User: The target is a Roadblock/LAMTOR2 domain-containing protein from a Planctomycetota bacterium: MIDILQALNQAPGIKGSMIVTEDGLVVQEDLGPTLDKETVSALSANIIMTTKRMISKLGWKTFKRYILSAAYGRIVLHDLNGPFLVVVTDMNIKVDQILIEIASAAKKFQKKKQISG

The starting antibody variable domains are: VH: EVKLVESGGDLVKPGGSLKLSCAASGFTFGGYLMSWVRQTPDKRLEWVATINHLFNLTYYPDSVKGRFTISRDNAKNTLYLQMSSLKSEDTAMYYCARDQSDDEGGMDYWGQGTTVTVSS VL: DIELTQSPSSLTVTAGEKVTMSCKSSQSLLFKSWKKNYLTWYQQKPGQPPKLLIYWASTRHSGVPDRFTGSGSGRDFTLTISSVQAEDLAVYYCQNLLKYPFTFGAGTKLELK

A model of the two together, with the target as the first chain:
Amino acid sequence: MIDILQALNQAPGIKGSMIVTEDGLVVQEDLGPTLDKETVSALSANIIMTTKRMISKLGWKTFKRYILSAAYGRIVLHDLNGPFLVVVTDMNIKVDQILIEIASAAKKFQKKKQISG
Amino acid sequence: EVKLVESGGDLVKPGGSLKLSCAASGFTFGGYLMSWVRQTPDKRLEWVATINHLFNLTYYPDSVKGRFTISRDNAKNTLYLQMSSLKSEDTAMYYCARDQSDDEGGMDYWGQGTTVTVSS
Amino acid sequence: DIELTQSPSSLTVTAGEKVTMSCKSSQSLLFKSWKKNYLTWYQQKPGQPPKLLIYWASTRHSGVPDRFTGSGSGRDFTLTISSVQAEDLAVYYCQNLLKYPFTFGAGTKLELK
Repeated sequence: MIDILQALNQAPGIKGSMIVTEDGLVVQEDLGPTLDKETVSALSANIIMTTKRMISKLGWKTFKRYILSAAYGRIVLHDLNGPFLVVVTDMNIKVDQILIEIASAAKKFQKKKQISG
Repeated sequence: EVKLVESGGDLVKPGGSLKLSCAASGFTFGGYLMSWVRQTPDKRLEWVATINHLFNLTYYPDSVKGRFTISRDNAKNTLYLQMSSLKSEDTAMYYCARDQSDDEGGMDYWGQGTTVTVSS
Repeated sequence: DIELTQSPSSLTVTAGEKVTMSCKSSQSLLFKSWKKNYLTWYQQKPGQPPKLLIYWASTRHSGVPDRFTGSGSGRDFTLTISSVQAEDLAVYYCQNLLKYPFTFGAGTKLELK
């Protein structure tokens, strides 16, 4: 698990990554030095819960990815069918590159689950 | 030229409150982490607070958590530290610092400091 | 919390001498993903704020003279001044920048005879 996060963090512009449950339990983290696991996991849980409530009221199915962009950075939450892959980036990496990196990491995560299961 | 100027230090009684300001110039303020670091009379340095630039996430040590609030106003290029429930151990010189810990690995510019004294 | 232990607490030396001071961390400061040690050294001259000297354990900040060398990895770090000059009279601090809280060492005071 940590090897998948470490590989993901090699992409320039990625500031850290973690795997978290939707209620904020940290499964694994590889956050950069300016990020804190309790702070990022609590933020992630709040985003997941709030967004799922809003989407459910619209009658929509759950989304696979959540991308929140601010002036100087992005947070991406990717559903791993239970836990979420959370990636924090600056604005130097483009969204399409972020999606490529996340897809690669998610595929590796699914492959490890099959081997373990 | 990067310049950081702290103000608002004063003599206060225990339990009191004080708000420090740091005026920044010479760089794109909103693009940087900003930190407060204090130096106590015995010359020890203590990190007090950081506000990150990505999502304005804030971080504190246990010694000040719940009593101090770091904030920033990017339109005014100003960093703030709201201090409440002040204790004698909060007596220190308070420095504002530009923090590049995720890029160049350090607090590369510091202000001159402002003195807070908490005394009966 | 990561504790940093600096030694010695003070040094008195003659100008031109080589000086070595230690910063030991209670936990590794290596961020494996980027292969960098997040240990930073500051110099504080009397009456001045601290000044960034070395970051990533061994990289000199812009404008820092070649006589200052940072070394070490993991938990054990060293600052060396190859030939001490009068303007190097200061207290030297190390800081953990890997994990919050961003703790400092107690400092090593350098004095000249």

Where do they meet?

Advisor: Both chains grip the target's Gly32–Asp36 loop. The light chain also reaches helical Asn9 and Gln10 and strand residues Lys15 and Asp30, while heavy-chain CDR-H2 covers helical Thr39 and the region from Ala70 to Ile75. Numbering is sequential along each chain. All structures and binding effects here are computed, not observed.

User: What happens with heavy-chain leucine 54 to glycine?

Advisor: This mutant is a much poorer predicted binder. The CDR-H2 leucine rests against target Tyr72 and Asp90, and glycine has no side chain to fill that space. No reliable pose emerges, so new contacts are unknown.

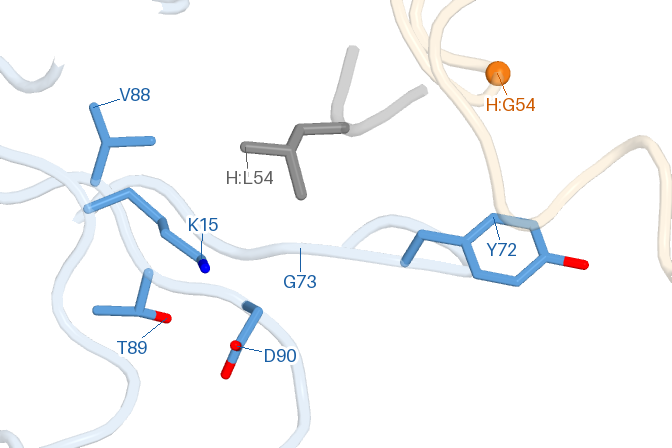
Heavy-chain leucine 54 to glycine, overlaid on the parent pose near target Tyr72 and Asp90, with the old side chain gray, the replacement orange and target residues blue. Each close-up shows one of several predicted models, with close polar atoms joined by dashes; the discussion ignores those that don't recur across predictions.

User: And heavy-chain leucine 54 to isoleucine with phenylalanine 55 to tryptophan?

Advisor: The pair makes a far poorer predicted binder, with no dependable pose. Heavy-chain Phe55 lies against target Ala70, Gly73, Arg74 and Ile75. Tryptophan may be too large there, though neither replacement is isolated.

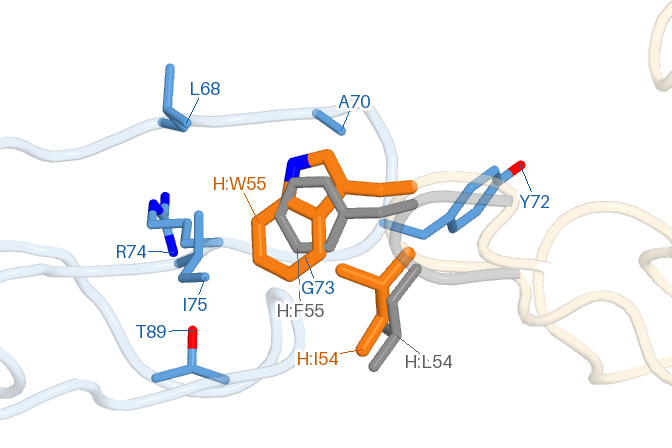
Heavy-chain isoleucine 54 and tryptophan 55 near target Ala70, Tyr72 and Ile75.

User: What about heavy-chain threonine 28 to methionine and leucine 54 to valine, plus light-chain serine 33 and tryptophan 34 both to tyrosine?

Advisor: Again the result is a much poorer predicted binder, without a credible pose. Heavy-chain Thr28 only grazes target Tyr72, but in CDR-L1, Ser33 hydrogen-bonds to target Gln10 and Asp30, and Trp34 to the Asn9 backbone. Disturbing these while shortening heavy-chain Leu54 may remove too much support.

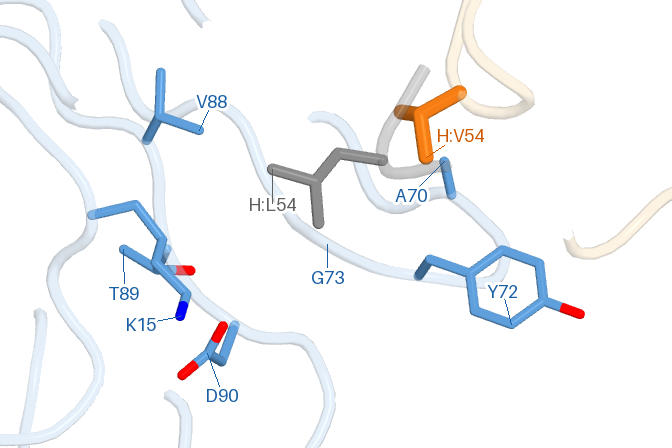
Heavy-chain leucine 54 to valine near target Tyr72 and Asp90.

User: Take heavy-chain threonine 28 to methionine, leucine 54 to tyrosine and phenylalanine 55 to threonine, with light-chain tyrosine 100 to asparagine.

Advisor: That is a far poorer predicted binder, with no trustworthy placement. It removes the heavy-chain Phe55 ring and light-chain Tyr100, which in CDR-L3 packs against target Thr34 and hydrogen-bonds to its backbone. Either loss could matter.

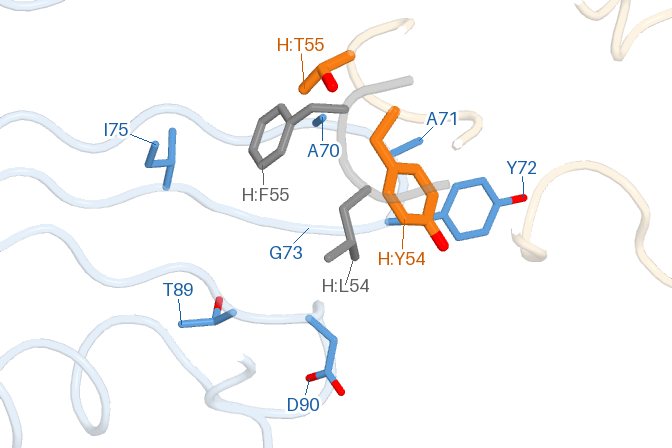
Heavy-chain tyrosine 54 and threonine 55, overlaid on the parent pose near target Tyr72 and Ile75.

User: How does light-chain leucine 98 to valine fare?

Advisor: It gives a much poorer predicted binder and an uncertain pose. This CDR-L3 leucine only brushes target Pro33, so contacts do not explain the drop.

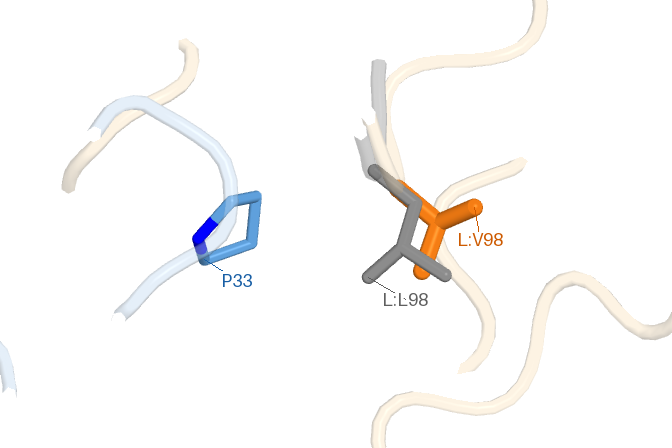
Light-chain leucine 98 to valine beside target Pro33.

User: Consider heavy-chain glycine 30 to phenylalanine, glycine 31 and phenylalanine 55 both to glutamate, and aspartate 102 to alanine.

Advisor: Together they yield a far poorer predicted binder that lacks a reliable pose. The CDR-H1 glycines skim target Tyr72, and heavy-chain Asp102 touches target Thr34. Putting a charge on the largely nonpolar surface under heavy-chain Phe55 is one plausible cost.

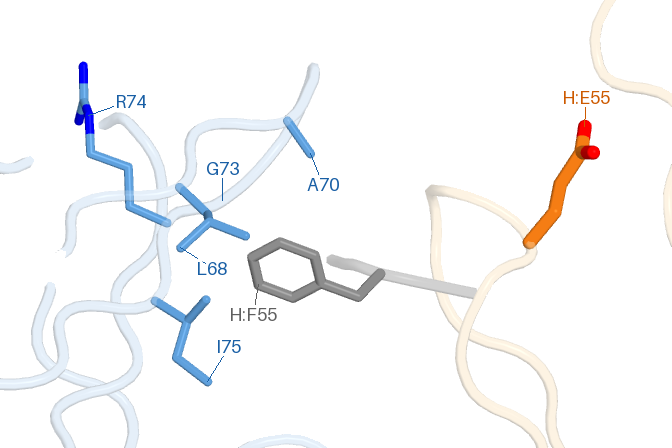
Heavy-chain phenylalanine 55 to glutamate, overlaid on the parent pose near target Ala70 and Ile75.

User: What does light-chain leucine 97 to phenylalanine do?

Advisor: It makes a poorer predicted binder. Both side chains hardly reach target Pro33, but light-chain Tyr100 loses its hydrogen bond to the target Thr34 backbone, suggesting that the ring shifts CDR-L3.

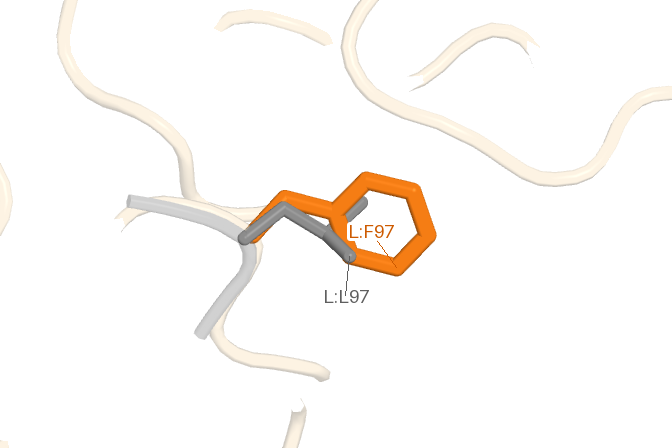
Light-chain leucine 97 to phenylalanine, with no target residue close enough to draw.

User: And light-chain tryptophan 34 to threonine?

Advisor: A much poorer predicted binder results, with no clear pose. Tryptophan covers target Lys15, Gly32 and Pro33 while hydrogen-bonding to the Asn9 backbone. Threonine is probably too small to do both.

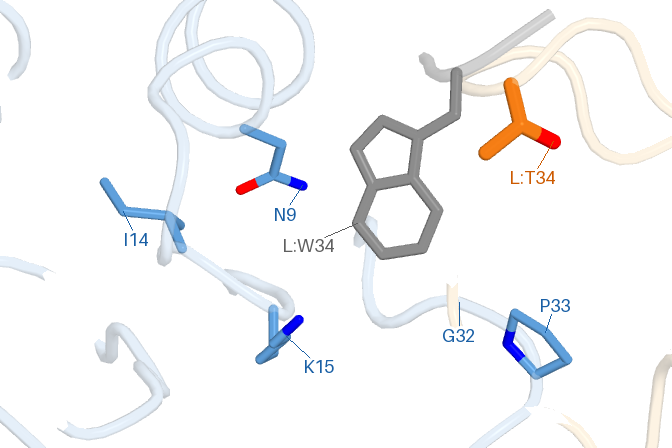
Light-chain tryptophan 34 to threonine near target Asn9, Lys15 and Pro33.

User: What about heavy-chain glycine 30 to leucine with serine 101 to tyrosine?

Advisor: This is a far poorer predicted binder, and its placement is unresolved. The glycine sits at the edge of target Tyr72, the CDR-H3 serine at the edge of Pro33 and Thr34. Added bulk may distort the loops, but such faint contacts settle little.

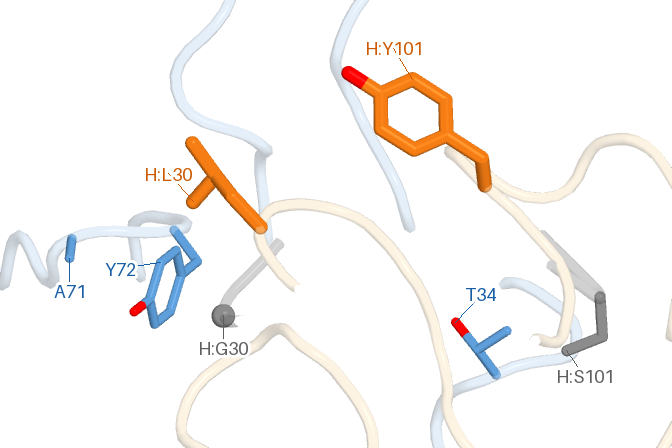
Heavy-chain leucine 30 and tyrosine 101 near target Thr34 and Tyr72.

User: Suppose heavy-chain phenylalanine 55 goes to leucine, with light-chain tryptophan 34 to tyrosine, and tyrosine 38 and leucine 97 both to phenylalanine.

Advisor: The combination is a much poorer predicted binder, lacking a convincing pose. It shrinks two broadly packed aromatics, alters light-chain Tyr38 against target Pro33, and repeats the unfavorable light-chain Phe97. Their effects cannot be separated.

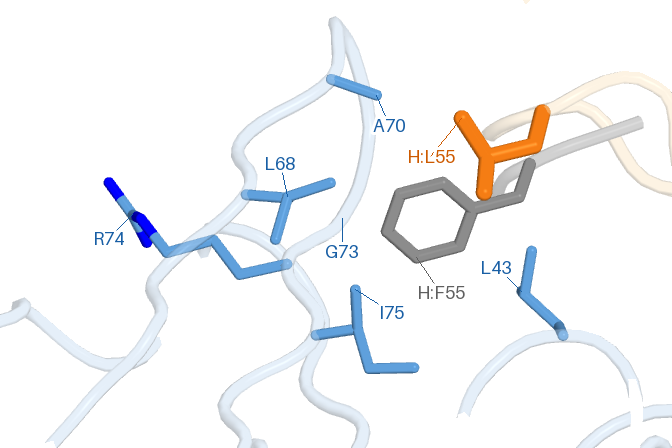
Heavy-chain phenylalanine 55 to leucine, overlaid on the parent pose near target Ala70 and Ile75.

User: How about heavy-chain leucine 57 to phenylalanine?

Advisor: This mutant is a better predicted binder and becomes the parent sequence. Leucine touches target Thr39, whereas the ring also reaches Leu43, probably covering more of the helix's nonpolar face. Heavy-chain Asn52 gains a hydrogen bond to the target Thr34 backbone, although heavy-chain Asp102 leaves Thr34 and nears the like-charged target Asp90.

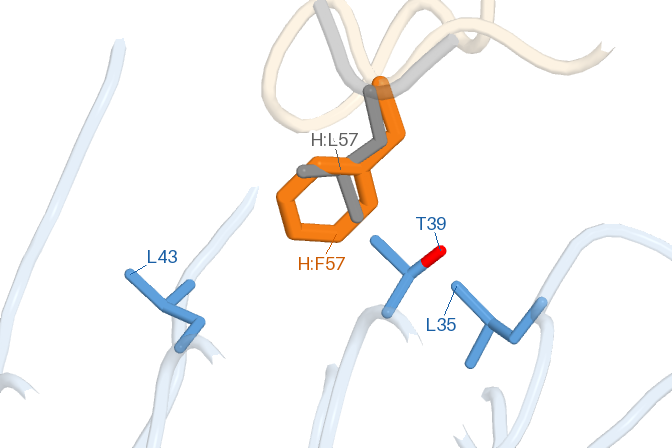
Heavy-chain leucine 57 to phenylalanine near target Thr39 and Leu43.

User: What follows from light-chain serine 33 to arginine?

Advisor: It is a far poorer predicted binder than the new parent sequence, with no dependable pose. Arginine could in principle pair with target Asp30, but it may be too long for the spot where serine hydrogen-bonds to Asp30 and Gln10.

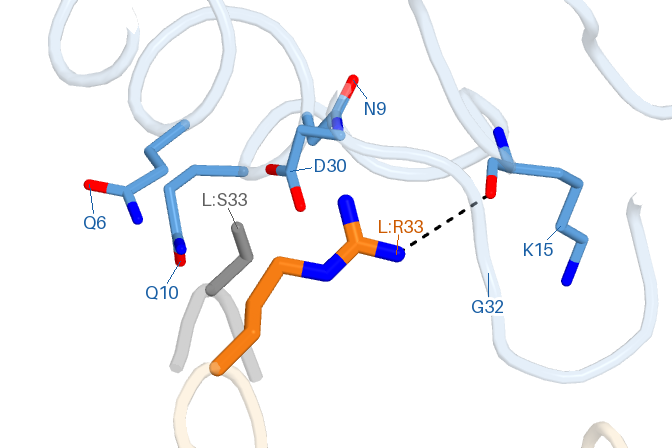
Light-chain serine 33 to arginine near target Gln10 and Asp30.

User: And heavy-chain glutamine 100 to phenylalanine?

Advisor: The replacement produces a poorer predicted binder. Glutamine packs against target Pro33 and the ring adds Thr34, but light-chain Tyr100 loses both its packing and its hydrogen bond there. The new contact seems to displace a more useful one.

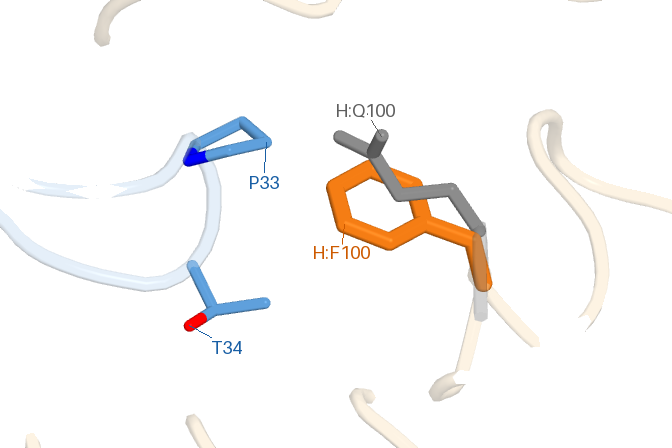
Heavy-chain glutamine 100 to phenylalanine beside target Pro33 and Thr34.

User: Take heavy-chain histidine 53 to arginine and aspartate 99 to phenylalanine, with light-chain phenylalanine 31 to tyrosine and phenylalanine 102 to tryptophan.

Advisor: These give a better predicted binder, and all carry into the parent sequence. Heavy-chain Arg53 forms a salt bridge with target Asp90, despite nearby positive Lys15, where histidine only grazed Tyr72. Light-chain Tyr31 keeps the packing on target Asp30–Gly32, reaches Pro33, and adds hydrogen bonds to Asn9 and Asp30, as its hydroxyl allows. Heavy-chain Phe99 and light-chain Trp102 both newly press against target Thr34. No single replacement can take the credit.

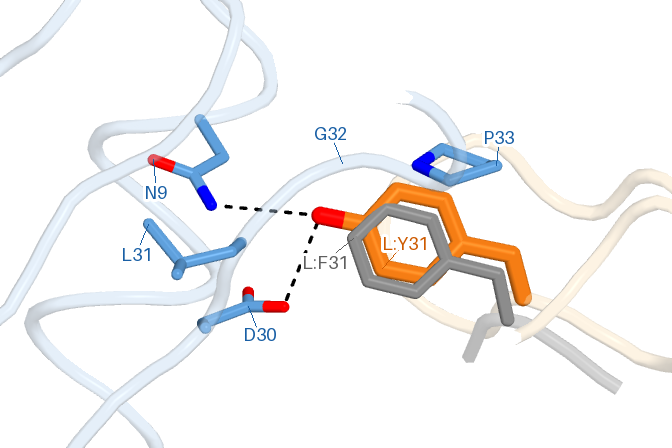
Light-chain phenylalanine 31 to tyrosine near target Asn9, Asp30 and Pro33.

User: What about heavy-chain phenylalanine 57 to histidine and tyrosine 59 to tryptophan, plus light-chain tyrosine 31 to histidine and leucine 97 to valine?

Advisor: The set makes a much poorer predicted binder, with no reliable pose. Histidine may suit target Leu35 and Leu43 less than heavy-chain Phe57 does, and lacks light-chain Tyr31's reach toward target Asn9 and Asp30. Heavy-chain Trp59 might also crowd target Asp36 and Thr39.

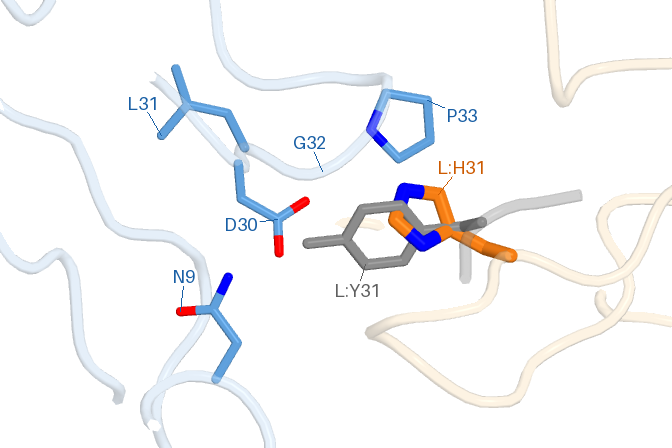
Light-chain tyrosine 31 to histidine near target Asn9 and Asp30.

User: And heavy-chain arginine 53 to tyrosine with phenylalanine 57 back to leucine?

Advisor: That leaves a poorer predicted binder. Tyrosine gives up the salt bridge to target Asp90 and only brushes Lys15 and Tyr72. Leucine keeps target Thr39 but loses Leu35 and Leu43. Both losses plausibly contribute.

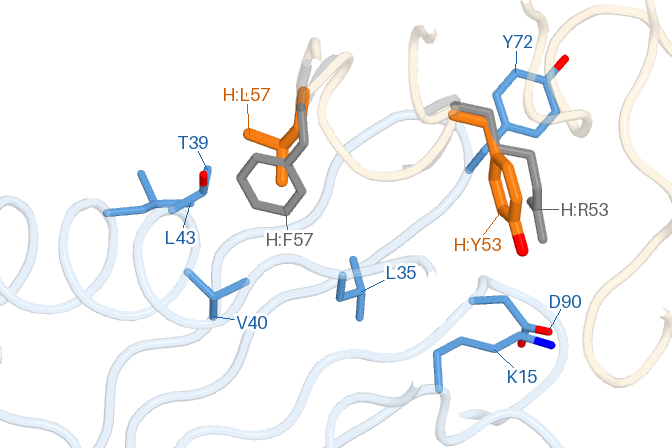
Heavy-chain tyrosine 53 and leucine 57 near target Leu43 and Asp90.

User: How does heavy-chain leucine 54 to isoleucine with tyrosine 59 to glutamine fare?

Advisor: The pair is a better predicted binder and is kept. Leucine by now rests on target Lys15, while isoleucine packs against Gly73 and Val88. Glutamine retains the contact with target Asp36 and trades tyrosine's hydrogen bond to the Thr34 backbone for one to Thr39. Heavy-chain Ile54 also appeared in a much poorer predicted binder, so its partner Trp55 or the earlier background probably mattered there.

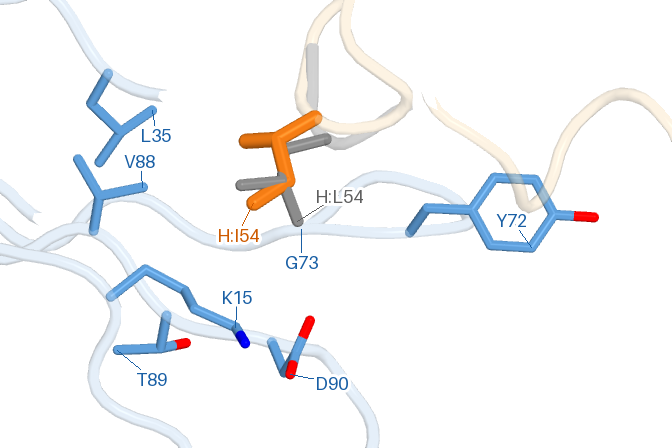
Heavy-chain leucine 54 to isoleucine near target Gly73 and Val88.

User: Which design is best overall?

Advisor: That mutant, a far better predicted binder than the start, with a confidently modelled interface. It carries heavy-chain Arg53, Ile54, Phe57, Gln59 and Phe99, and light-chain Tyr31 and Trp102: VH: EVKLVESGGDLVKPGGSLKLSCAASGFTFGGYLMSWVRQTPDKRLEWVATINRIFNFTQYPDSVKGRFTISRDNAKNTLYLQMSSLKSEDTAMYYCARFQSDDEGGMDYWGQGTTVTVSS VL: DIELTQSPSSLTVTAGEKVTMSCKSSQSLLYKSWKKNYLTWYQQKPGQPPKLLIYWASTRHSGVPDRFTGSGSGRDFTLTISSVQAEDLAVYYCQNLLKYPWTFGAGTKLELK

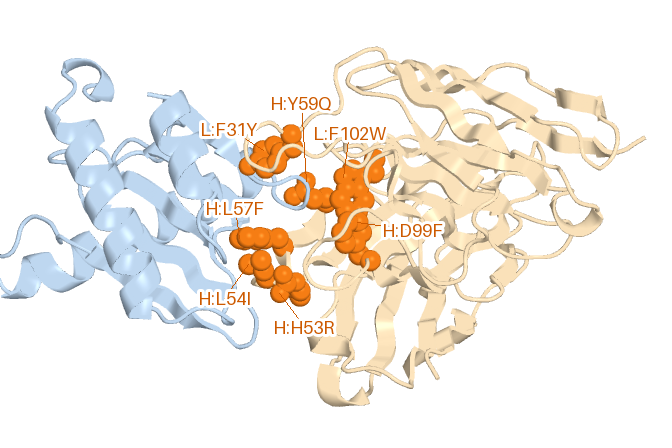
The final complex, with target pale blue, antibody pale orange and changed side chains as orange spheres.

User: What does this target want from a binder?

Advisor: The predictions favor hydrophobic CDR-H2 side chains: an aliphatic one at heavy-chain 54, Phe55 against target Leu68, Ala70 and Ile75, and Phe57 against Leu35, Val40 and Leu43. Polar partners flank them, with heavy-chain Arg53 facing target Asp90 and Gln59 facing Thr39, though these were gained only in combinations.

They also favor aromatics around target Pro33 and Thr34, namely light-chain Tyr31, Trp34, Tyr38, Tyr100 and Trp102 and heavy-chain Phe99, with a small hydrogen-bonding serine at light-chain 33.

They disfavor stripping the side chain from heavy-chain 54, shrinking light-chain Trp34 or Leu98, and adding bulk at light-chain 97 or heavy-chain 100 that disturbs light-chain Tyr100's hold on the target Thr34 backbone.